User: The target is ribosomal protein L23a from Boreoeutheria, a component of the large ribosomal subunit, and the binder is a nanobody.

Target sequence, possibly a single domain: MKKIEDNNTLVFIVEVKANKHQIKQAVKKLYDIDVAKVNTLIRPDGEKKAYVRLTPDYDALDVANKIGII

Starting nanobody: QVQLVESGGGLVQTGGSLRLSCAASGRTSSLQLMGWFRQAPGKEREFVSSILLSLGKTFYANSVKGRFTISRDNAKNTVYLQMNSLKAEDTAVYYCAATTKLILPEDDNTSYSYWGQGTQVTVSS

This is the structural model for those sequences.
């Protein structure tokens, strides 16, 4: 399961009902990082993935190591 | 696939202390948040506290700040709630909750995926 994608992006599993604004809020609240953009995808199994692009002042790999998701 | 078991509830006098425990078993490696909700008779279940398991960052409802402390023991997959300066209004069934998903920690109780059976806390004067 990939937790990091190209373009400075982290991947999370989220609630299906969660909208992009709520996802940005949750990321900021939990991890204190700035989000540039959120894209979402609902998988065939019904789970929702959020692709969270960080602002340029963050490096996705460094953040992922720091917050323990890799 | 995750089971949560609470313990440590009981009867205590106003001003007293109790420590609740919640042991997680099963596929616990993907859990992101664990925490506590409570429900008093005739009231809706409300958020008490949670902890972000990866970083140890803690979150509290305003009504318990300064009195309750949440902590974790990663080796035991266990979360604790130390409840000090207990008041009559703290009387409730306390439920452990956990999720693998990115959510706001104080989100409504439908956002947490796993729940324990609850442990009764009764504070008498």
């Amino acid at each position: 399961m990939k937790k990091i994608e190209d373009n400075n992006t982290l991947v999370f599993i989220v609630e299906v009902k969660a909208n992009k604004h709520q996802i940005k809020q949750a990321v900021k609240k939990l991890y204190d990082i700035d989000v540039a953009k959120v894209n979402t995808l609902i998988r065939p199994d019904g789970e929702k993935k959020a692709y969270v692009r960080l602002t340029p002042d963050y490096d996705a790999l460094d953040v992922a190591n720091k917050i323990g998701i890799i | 696939q995750v089971q949560l078991v609470e313990s440590g509830g009981g009867l205590v006098q106003t001003g007293g202390s109790l420590r609740l425990s919640c042991a997680a078993s099963g596929r616990t490696s993907s859990l992101q948040l664990m925490g506590w909700f409570r429900q008093a008779p005739g009231k809706e279940r409300e958020f008490v506290s949670s902890i972000l398991l990866s970083l140890g960052k803690t979150f509290y409802a305003n009504s318990v700040k300064g009195r309750f402390t949440i902590s974790r023991d990663n080796a035991k997959n266990t979360v604790y709630l130390q409840m000090n300066s207990l008041k009559a209004e703290d009387t409730a069934v306390y439920y452990c909750a956990a999720t693998t998903k990115l959510i706001l920690p104080e989100d409504d109780n439908t956002s947490y995926s796993y729940w324990g059976q609850g442990t009764q806390v009764t504070v008498s004067s």

Where is the site?

Expert: It spans the target's helical stretch from Ile23 to Tyr31, helical Lys66 and Ile67, strand residues Phe12 and Ile13, and adjoining loops. All structures and effects here come from comparing computed models, and none is measured. Numbering is sequential along each chain, without an antibody scheme. Each variant is compared with the template, the best binder so far.

User: Binder Lys57 in CDR2 makes a salt bridge to target Asp32 and a hydrogen bond to the Lys29 backbone. Classify Lys57Arg as affinity-enhancing, affinity-reducing or neutral.

Expert: Neutral in the prediction, so the template stays. Arginine bonds to the backbones of target Lys29 and Leu30 and rests against Leu30, perhaps offsetting the lost salt bridge.

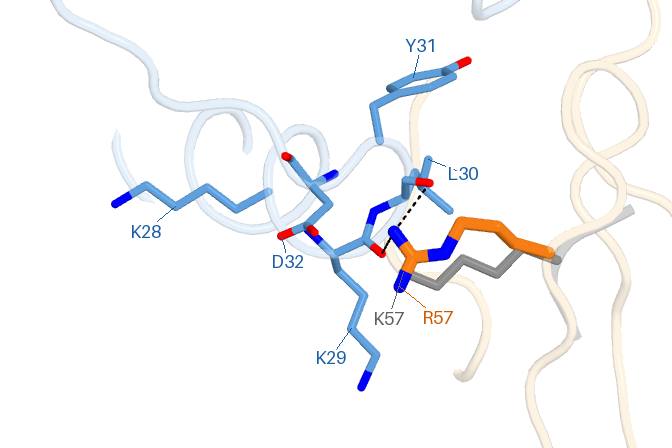
Lys57Arg, with the old side chain gray, the new one orange, and target Lys28 to Asp32 blue. These views use one predicted model apiece and draw its polar contacts as dashes; a bond that most other predictions lack is treated as absent in the text.

User: Binder Leu33 touches target Leu30, and binder Leu52 touches Leu30 and Tyr31. Is Leu33Val with Leu52Val worth it?

Expert: Probably not; binding is predicted to fall. Both valines keep those partners, but CDR3 loses some packing against target Val14, Glu15 and Leu30. Despite new contacts elsewhere, shorter side chains may seat the binder less snugly.

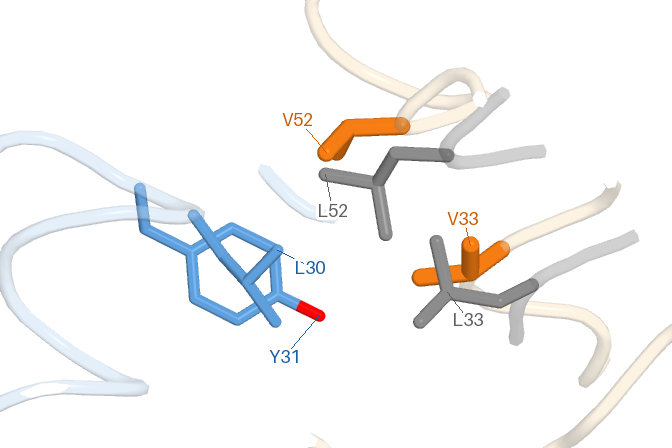
Leu52Val and Leu33Val beside target Leu30 and Tyr31.

User: Binder Phe59 lies against target Lys29 and Leu30. Does Phe59Asn weaken binding?

Expert: Yes, predicted binding drops sharply, and no reliable arrangement of the complex emerges. A small polar amide probably cannot replace the ring's broad nonpolar cover of the helix.

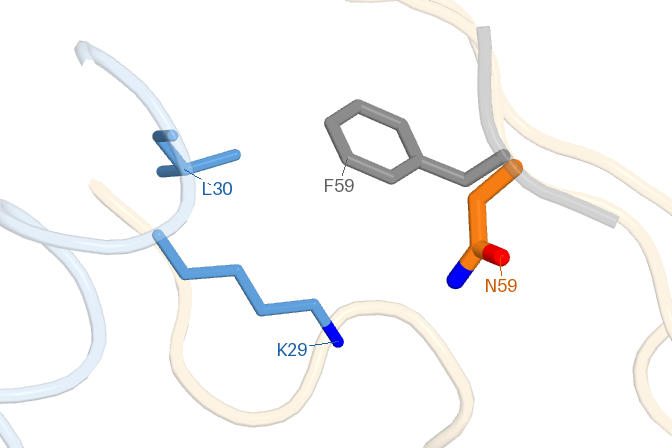
Phe59Asn with target Lys29 and Leu30.

User: Binder Leu33 meets target Leu30, while binder Leu55 meets Tyr31 and Ile67. Suppose someone swaps in Leu33Met and Leu55Ile. Is that an upgrade?

Expert: No, a large predicted downgrade. Isoleucine keeps both partners, but methionine only grazes Leu30, and binder Leu104 loses target Gln25 and Lys29. Shape seems to matter even among hydrophobic residues, though neither replacement can be blamed alone.

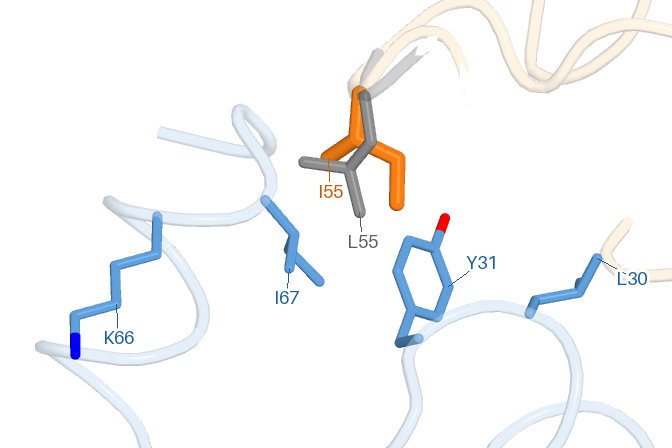
Leu55Ile among target Leu30, Tyr31, Lys66 and Ile67.

User: Binder Gln32 in CDR1 hydrogen-bonds to target Tyr31. Is Gln32Leu tolerated without loss of affinity?

Expert: Yes, and predicted affinity even improves, making this the template. Leucine only brushes Tyr31, and binder Leu102 loses its packing against target Leu30, so the contacts do not explain the gain.

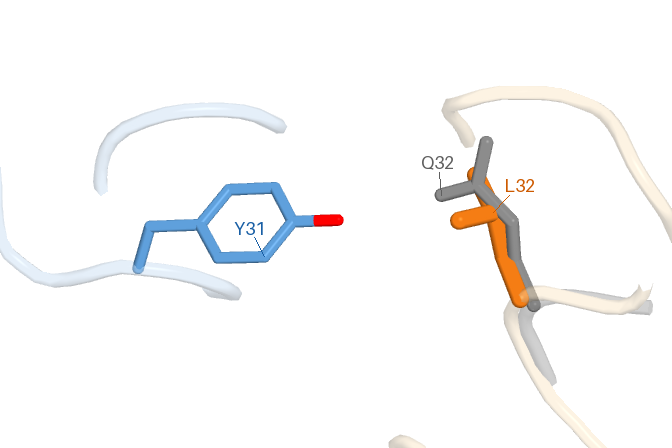
Gln32Leu beside target Tyr31.

User: Binder Leu32 brushes target Tyr31, and binder Leu52 contacts Leu30 and Tyr31. In CDR3, Leu102 nestles among target Phe12, Val14, Ala26 and Val27. How would you classify Leu32Gly, Leu52Asn and Leu102Ile together?

Expert: Strongly affinity-reducing by prediction, with no dependable placement of the binder. Removing nonpolar surface while changing the branching at 102 may spoil the fit, but the effects are inseparable.

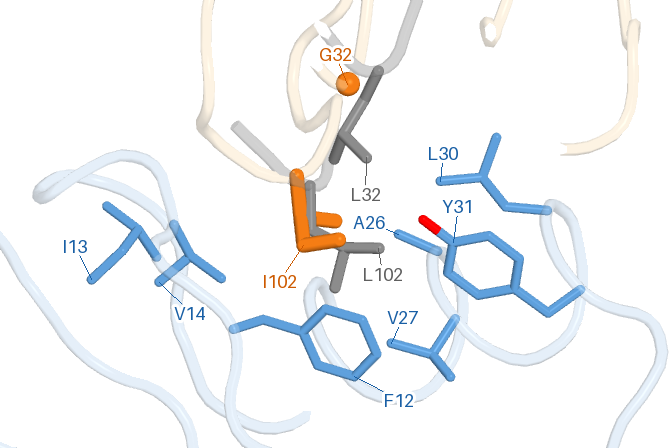
Leu102Ile and Leu32Gly with target Phe12, Val14, Val27 and Tyr31.

User: Binder Leu52 covers target Leu30 and Tyr31, and binder Leu104 lies along Gln25, Ala26 and Lys29. I'm thinking about Leu52Phe plus Leu104Phe. Worth it?

Expert: Probably not; binding is predicted to fall steeply, and the new contacts are uncertain. One or both rings may be too bulky against this helix.

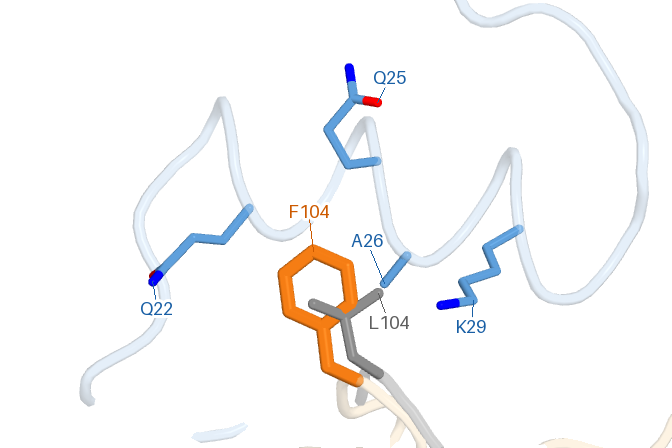
Leu104Phe with target Gln22, Gln25, Ala26 and Lys29.

User: Binder Thr100 grazes target Ile13, and binder Ser111 grazes Glu15 and Lys17. Do Thr100Asp and Ser111Ala weaken binding?

Expert: No, they are predicted to strengthen it, and both enter the template. Aspartate still skims Ile13, and alanine skims Glu15. The contacts offer no explanation: binder Lys101 loses its salt bridge to target Glu15, and binder Asp107 now puts a like charge near that glutamate.

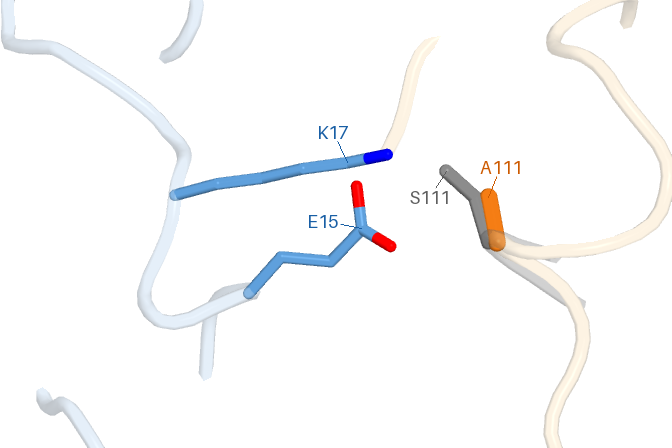
Ser111Ala near target Glu15 and Lys17.

User: Binder Leu102 sits between the target's strand and helix, with binder Asp107 and Ala111 near target Glu15. Would Leu102Tyr, Asp107Tyr and Ala111Asn be an upgrade?

Expert: No, a major predicted downgrade, without a trustworthy bound structure. Tyrosine may be too large and polar for the pocket around 102, although the other replacements could contribute.

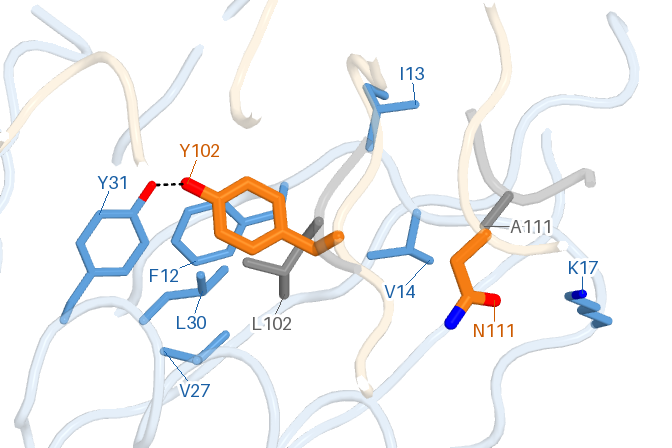
Leu102Tyr and Ala111Asn with target Phe12, Val14, Lys17 and Val27.

User: Binder Lys57 bonds to the target's Lys29 backbone, while binder Asp108 and Tyr112 make no lasting contact. Are Lys57Arg, Asp108Met and Tyr112Gly tolerated together?

Expert: Yes, and computed affinity even improves, so all three join the template. Arginine bonds to the target's Leu30 backbone. Binder Thr110 gains packing and a hydrogen bond with target Glu15, and binder Asp107 no longer crowds that charge, though binder Leu104 loses Ala26. Since Lys57Arg alone looks neutral in the starting design, a rearranged CDR3 is a plausible cause.

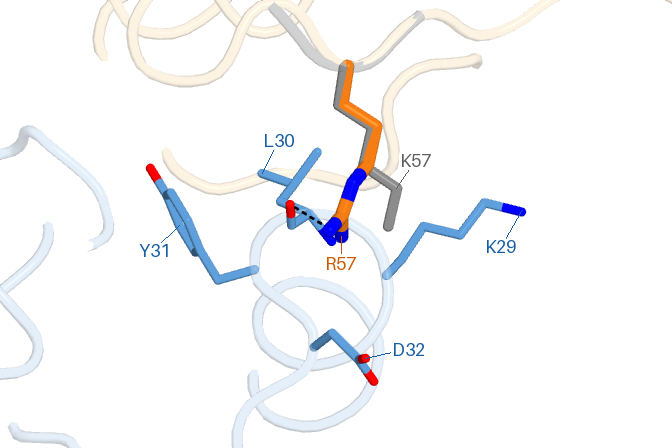
Lys57Arg with target Lys29, Leu30, Tyr31 and Asp32.

User: Binder Lys101 stretches across target Ile13, Val14 and Glu15. Which class does Lys101Phe fall into?

Expert: Neutral for predicted affinity, so lysine stays. The ring covers the same residues, suggesting that packing matters more here than positive charge.

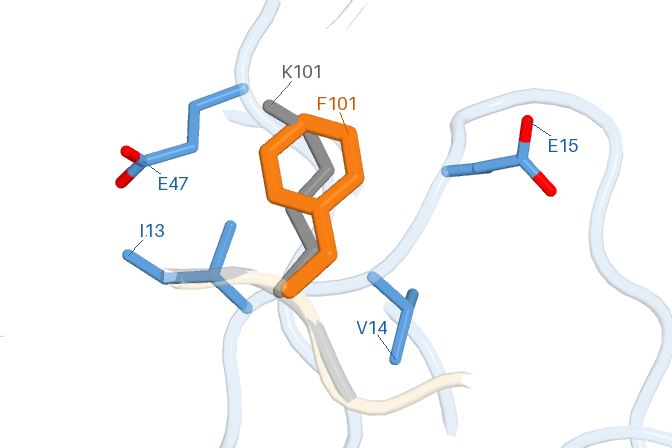
Lys101Phe with target Ile13, Val14, Glu15 and Glu47.

User: Binder Leu55 contacts target Ile67, binder Leu102 fills the pocket by Phe12, and binder Thr110 bonds to Glu15. Are Leu55Glu, Leu102Trp and Thr110Ser worth it?

Expert: Probably not; a large fall in binding is predicted, with no convincing docked arrangement. Tryptophan may overfill the pocket, and glutamate may be poorly suited to nonpolar Ile67.

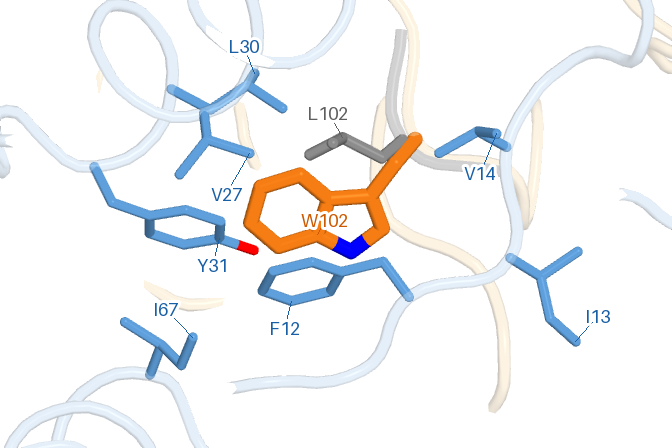
Leu102Trp among target Phe12, Val14, Val27 and Leu30.

User: Binder Leu55 touches target Ile67, binder Phe59 covers Lys29 and Leu30, and binder Ile103 meets Glu15. Do Leu55Gln, Phe59Val and Ile103Val weaken binding?

Expert: Yes, greatly, according to the prediction. Gln55 and Val103 keep their partners, but Val59 hardly reaches Lys29. Despite some new packing elsewhere, binder Pro105 loses target Lys29 and binder Thr110 loses Glu15. Removing the ring probably contributes, as with Phe59Asn.

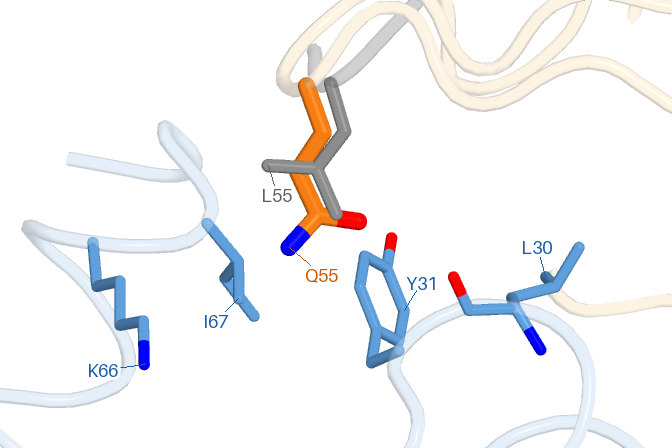
Leu55Gln with target Leu30, Tyr31, Lys66 and Ile67.

User: Suppose someone swaps in Phe59Tyr, where the binder's ring covers target Lys29 and Leu30. An upgrade?

Expert: No, more of a wash in predicted binding, so phenylalanine stays. Tyrosine preserves the packing and adds a hydrogen bond to the Lys29 backbone, which may merely repay the cost of taking its hydroxyl out of water.

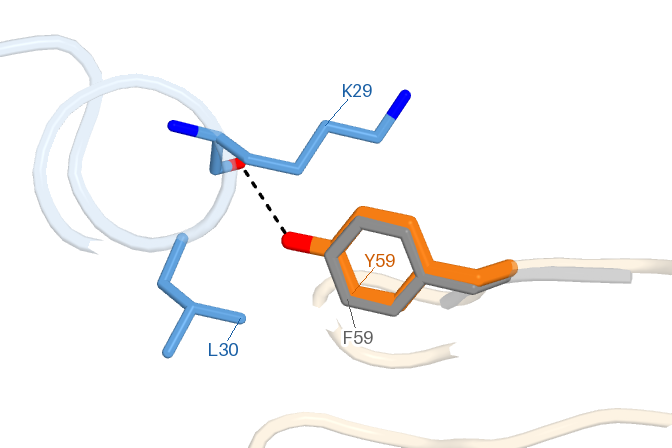
Phe59Tyr beside target Lys29 and Leu30.

User: Binder Leu102 occupies the pocket, binder Ile103 touches target Glu15, and binder Leu104 touches Gln25 and Lys29. Are Leu102Gly, Ile103Arg and Leu104Ser tolerated?

Expert: No, much of the predicted affinity is lost, and the binder's position becomes uncertain. Stripping these hydrophobic side chains together probably removes CDR3's anchor.

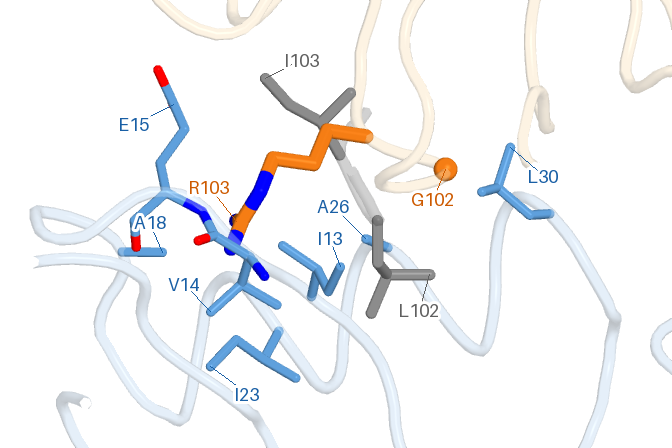
Leu102Gly and Ile103Arg, overlaid on the template's pose, with target Ile13, Val14, Glu15 and Ala26.

User: Binder Leu32 skims target Tyr31, and binder Leu104 rests on Gln25 and Lys29. Classify Leu32Gly with Leu104Pro.

Expert: Affinity-reducing, as modelled. Glycine makes no stable contact, proline meets target Ala26 instead, and binder Leu33 loses Leu30. Both replacements could alter loop shape, outweighing gains such as a salt bridge from binder Glu106 to target Lys29.

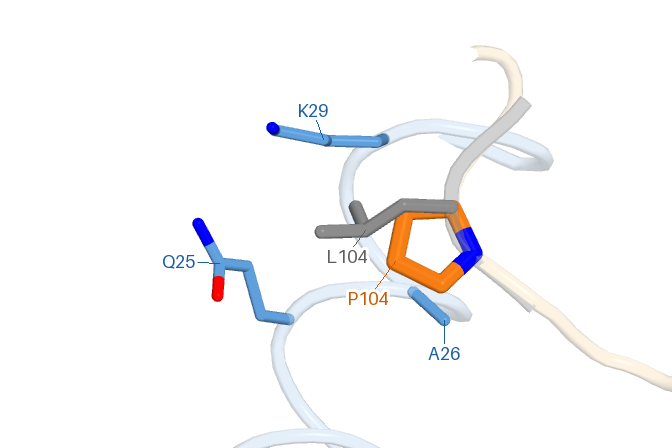
Leu104Pro with target Gln25, Ala26 and Lys29.

User: In CDR2, Leu52 contacts target Leu30 and Tyr31, Leu55 contacts target Ile67, and Arg57 bonds to the target's Leu30 backbone. Are Leu52Ala, Leu55Thr and Arg57Leu worth it?

Expert: Probably not; binding is expected to fall a long way. Threonine retains Ile67, but Ala52 and Leu57 only graze the helix, and the backbone bond disappears. CDR2 probably covers the site too thinly.

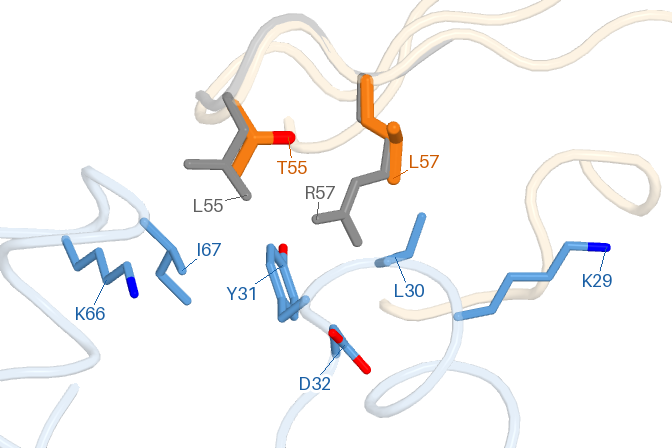
Leu55Thr and Arg57Leu with target Lys29, Leu30, Tyr31 and Ile67.

User: Binder Ser54 bonds to the target's Ile67 backbone and touches Gly68, binder Leu55 meets Ile67, and binder Phe59 covers Lys29 and Leu30. Do Ser54Thr, Leu55Arg and Phe59Tyr weaken binding?

Expert: Yes, they are predicted to. Those contacts persist, with Arg55 adding target Tyr31 and Tyr59 bonding to the Lys29 backbone. However, binder Arg57 loses its backbone bond, binder Thr110 loses packing, and binder Asp100 nears the like-charged target Glu47. Since Phe59Tyr alone looks neutral, the replacements at 54 and 55 are likelier causes.

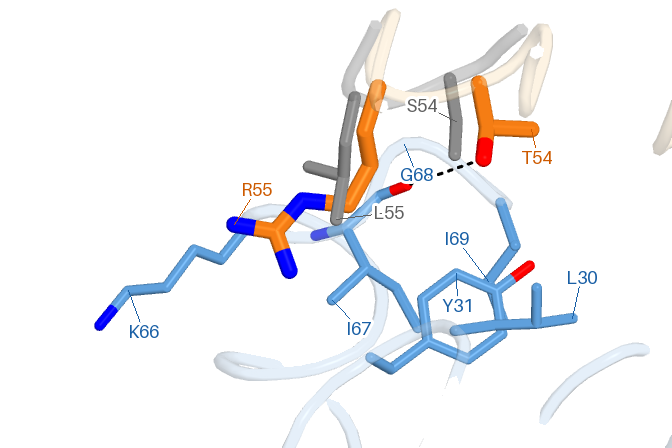
Leu55Arg and Ser54Thr with target Tyr31, Ile67 and Gly68.

User: Binder Ile103 rests against target Glu15. Is Ile103Tyr tolerated without loss of affinity?

Expert: No, predicted affinity falls heavily. Tyrosine keeps the packing and hydrogen-bonds to Glu15, but binder Thr110 loses its own hold on that residue. The larger ring may displace a more favorable arrangement.

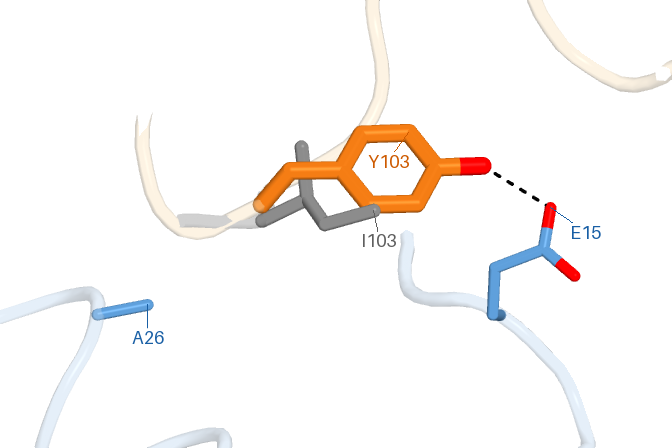
Ile103Tyr with target Glu15 and Ala26.

User: Which design comes out best overall?

Expert: The template carrying Gln32Leu, Lys57Arg, Thr100Asp, Asp108Met, Ser111Ala and Tyr112Gly. It is predicted to bind far better than the start, with a confidently modelled interface.

Final sequence: QVQLVESGGGLVQTGGSLRLSCAASGRTSSLLLMGWFRQAPGKEREFVSSILLSLGRTFYANSVKGRFTISRDNAKNTVYLQMNSLKAEDTAVYYCAATDKLILPEDMNTAGSYWGQGTQVTVSS

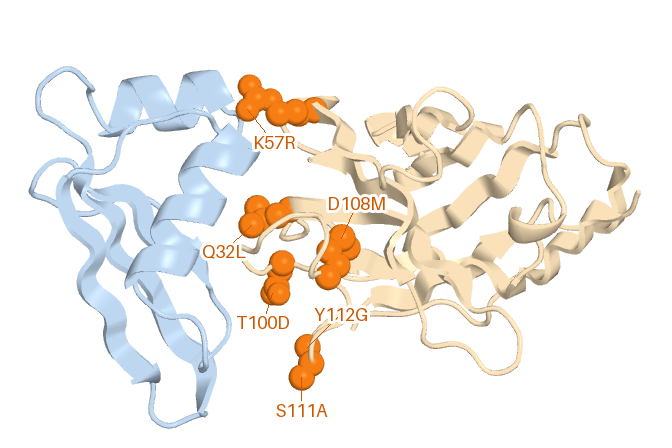
The final complex, with the target pale blue, the binder pale orange, and side chains that differ from the start as orange spheres.

User: What does this target want from a binder?

Expert: The predictions favor closely fitted nonpolar side chains. In CDR3, Leu102 sits between the target's strand and helix and pairs its backbone with target Ile13, while binder Leu104 and Pro105 line the helix. Binder Leu33, Leu52 and Leu55 cover target Leu30, Tyr31 and Ile67. Support for these leucines comes from combined replacements, so their individual importance is uncertain.

Single replacements favor an aromatic ring at binder position 59, leucine over glutamine at 32, and isoleucine over tyrosine at 103, while 101 accepts lysine or phenylalanine. Polar side chains complete the modelled interface: binder Ser54 and Arg57 bond to the target's backbone, and binder Thr110 to target Glu15.

The predictions disfavor variants that shrink, enlarge or add polarity to the central leucines, or remove the ring at 59. Every predicted gain includes a replacement at the margins of the interface and leaves that hydrophobic core in place.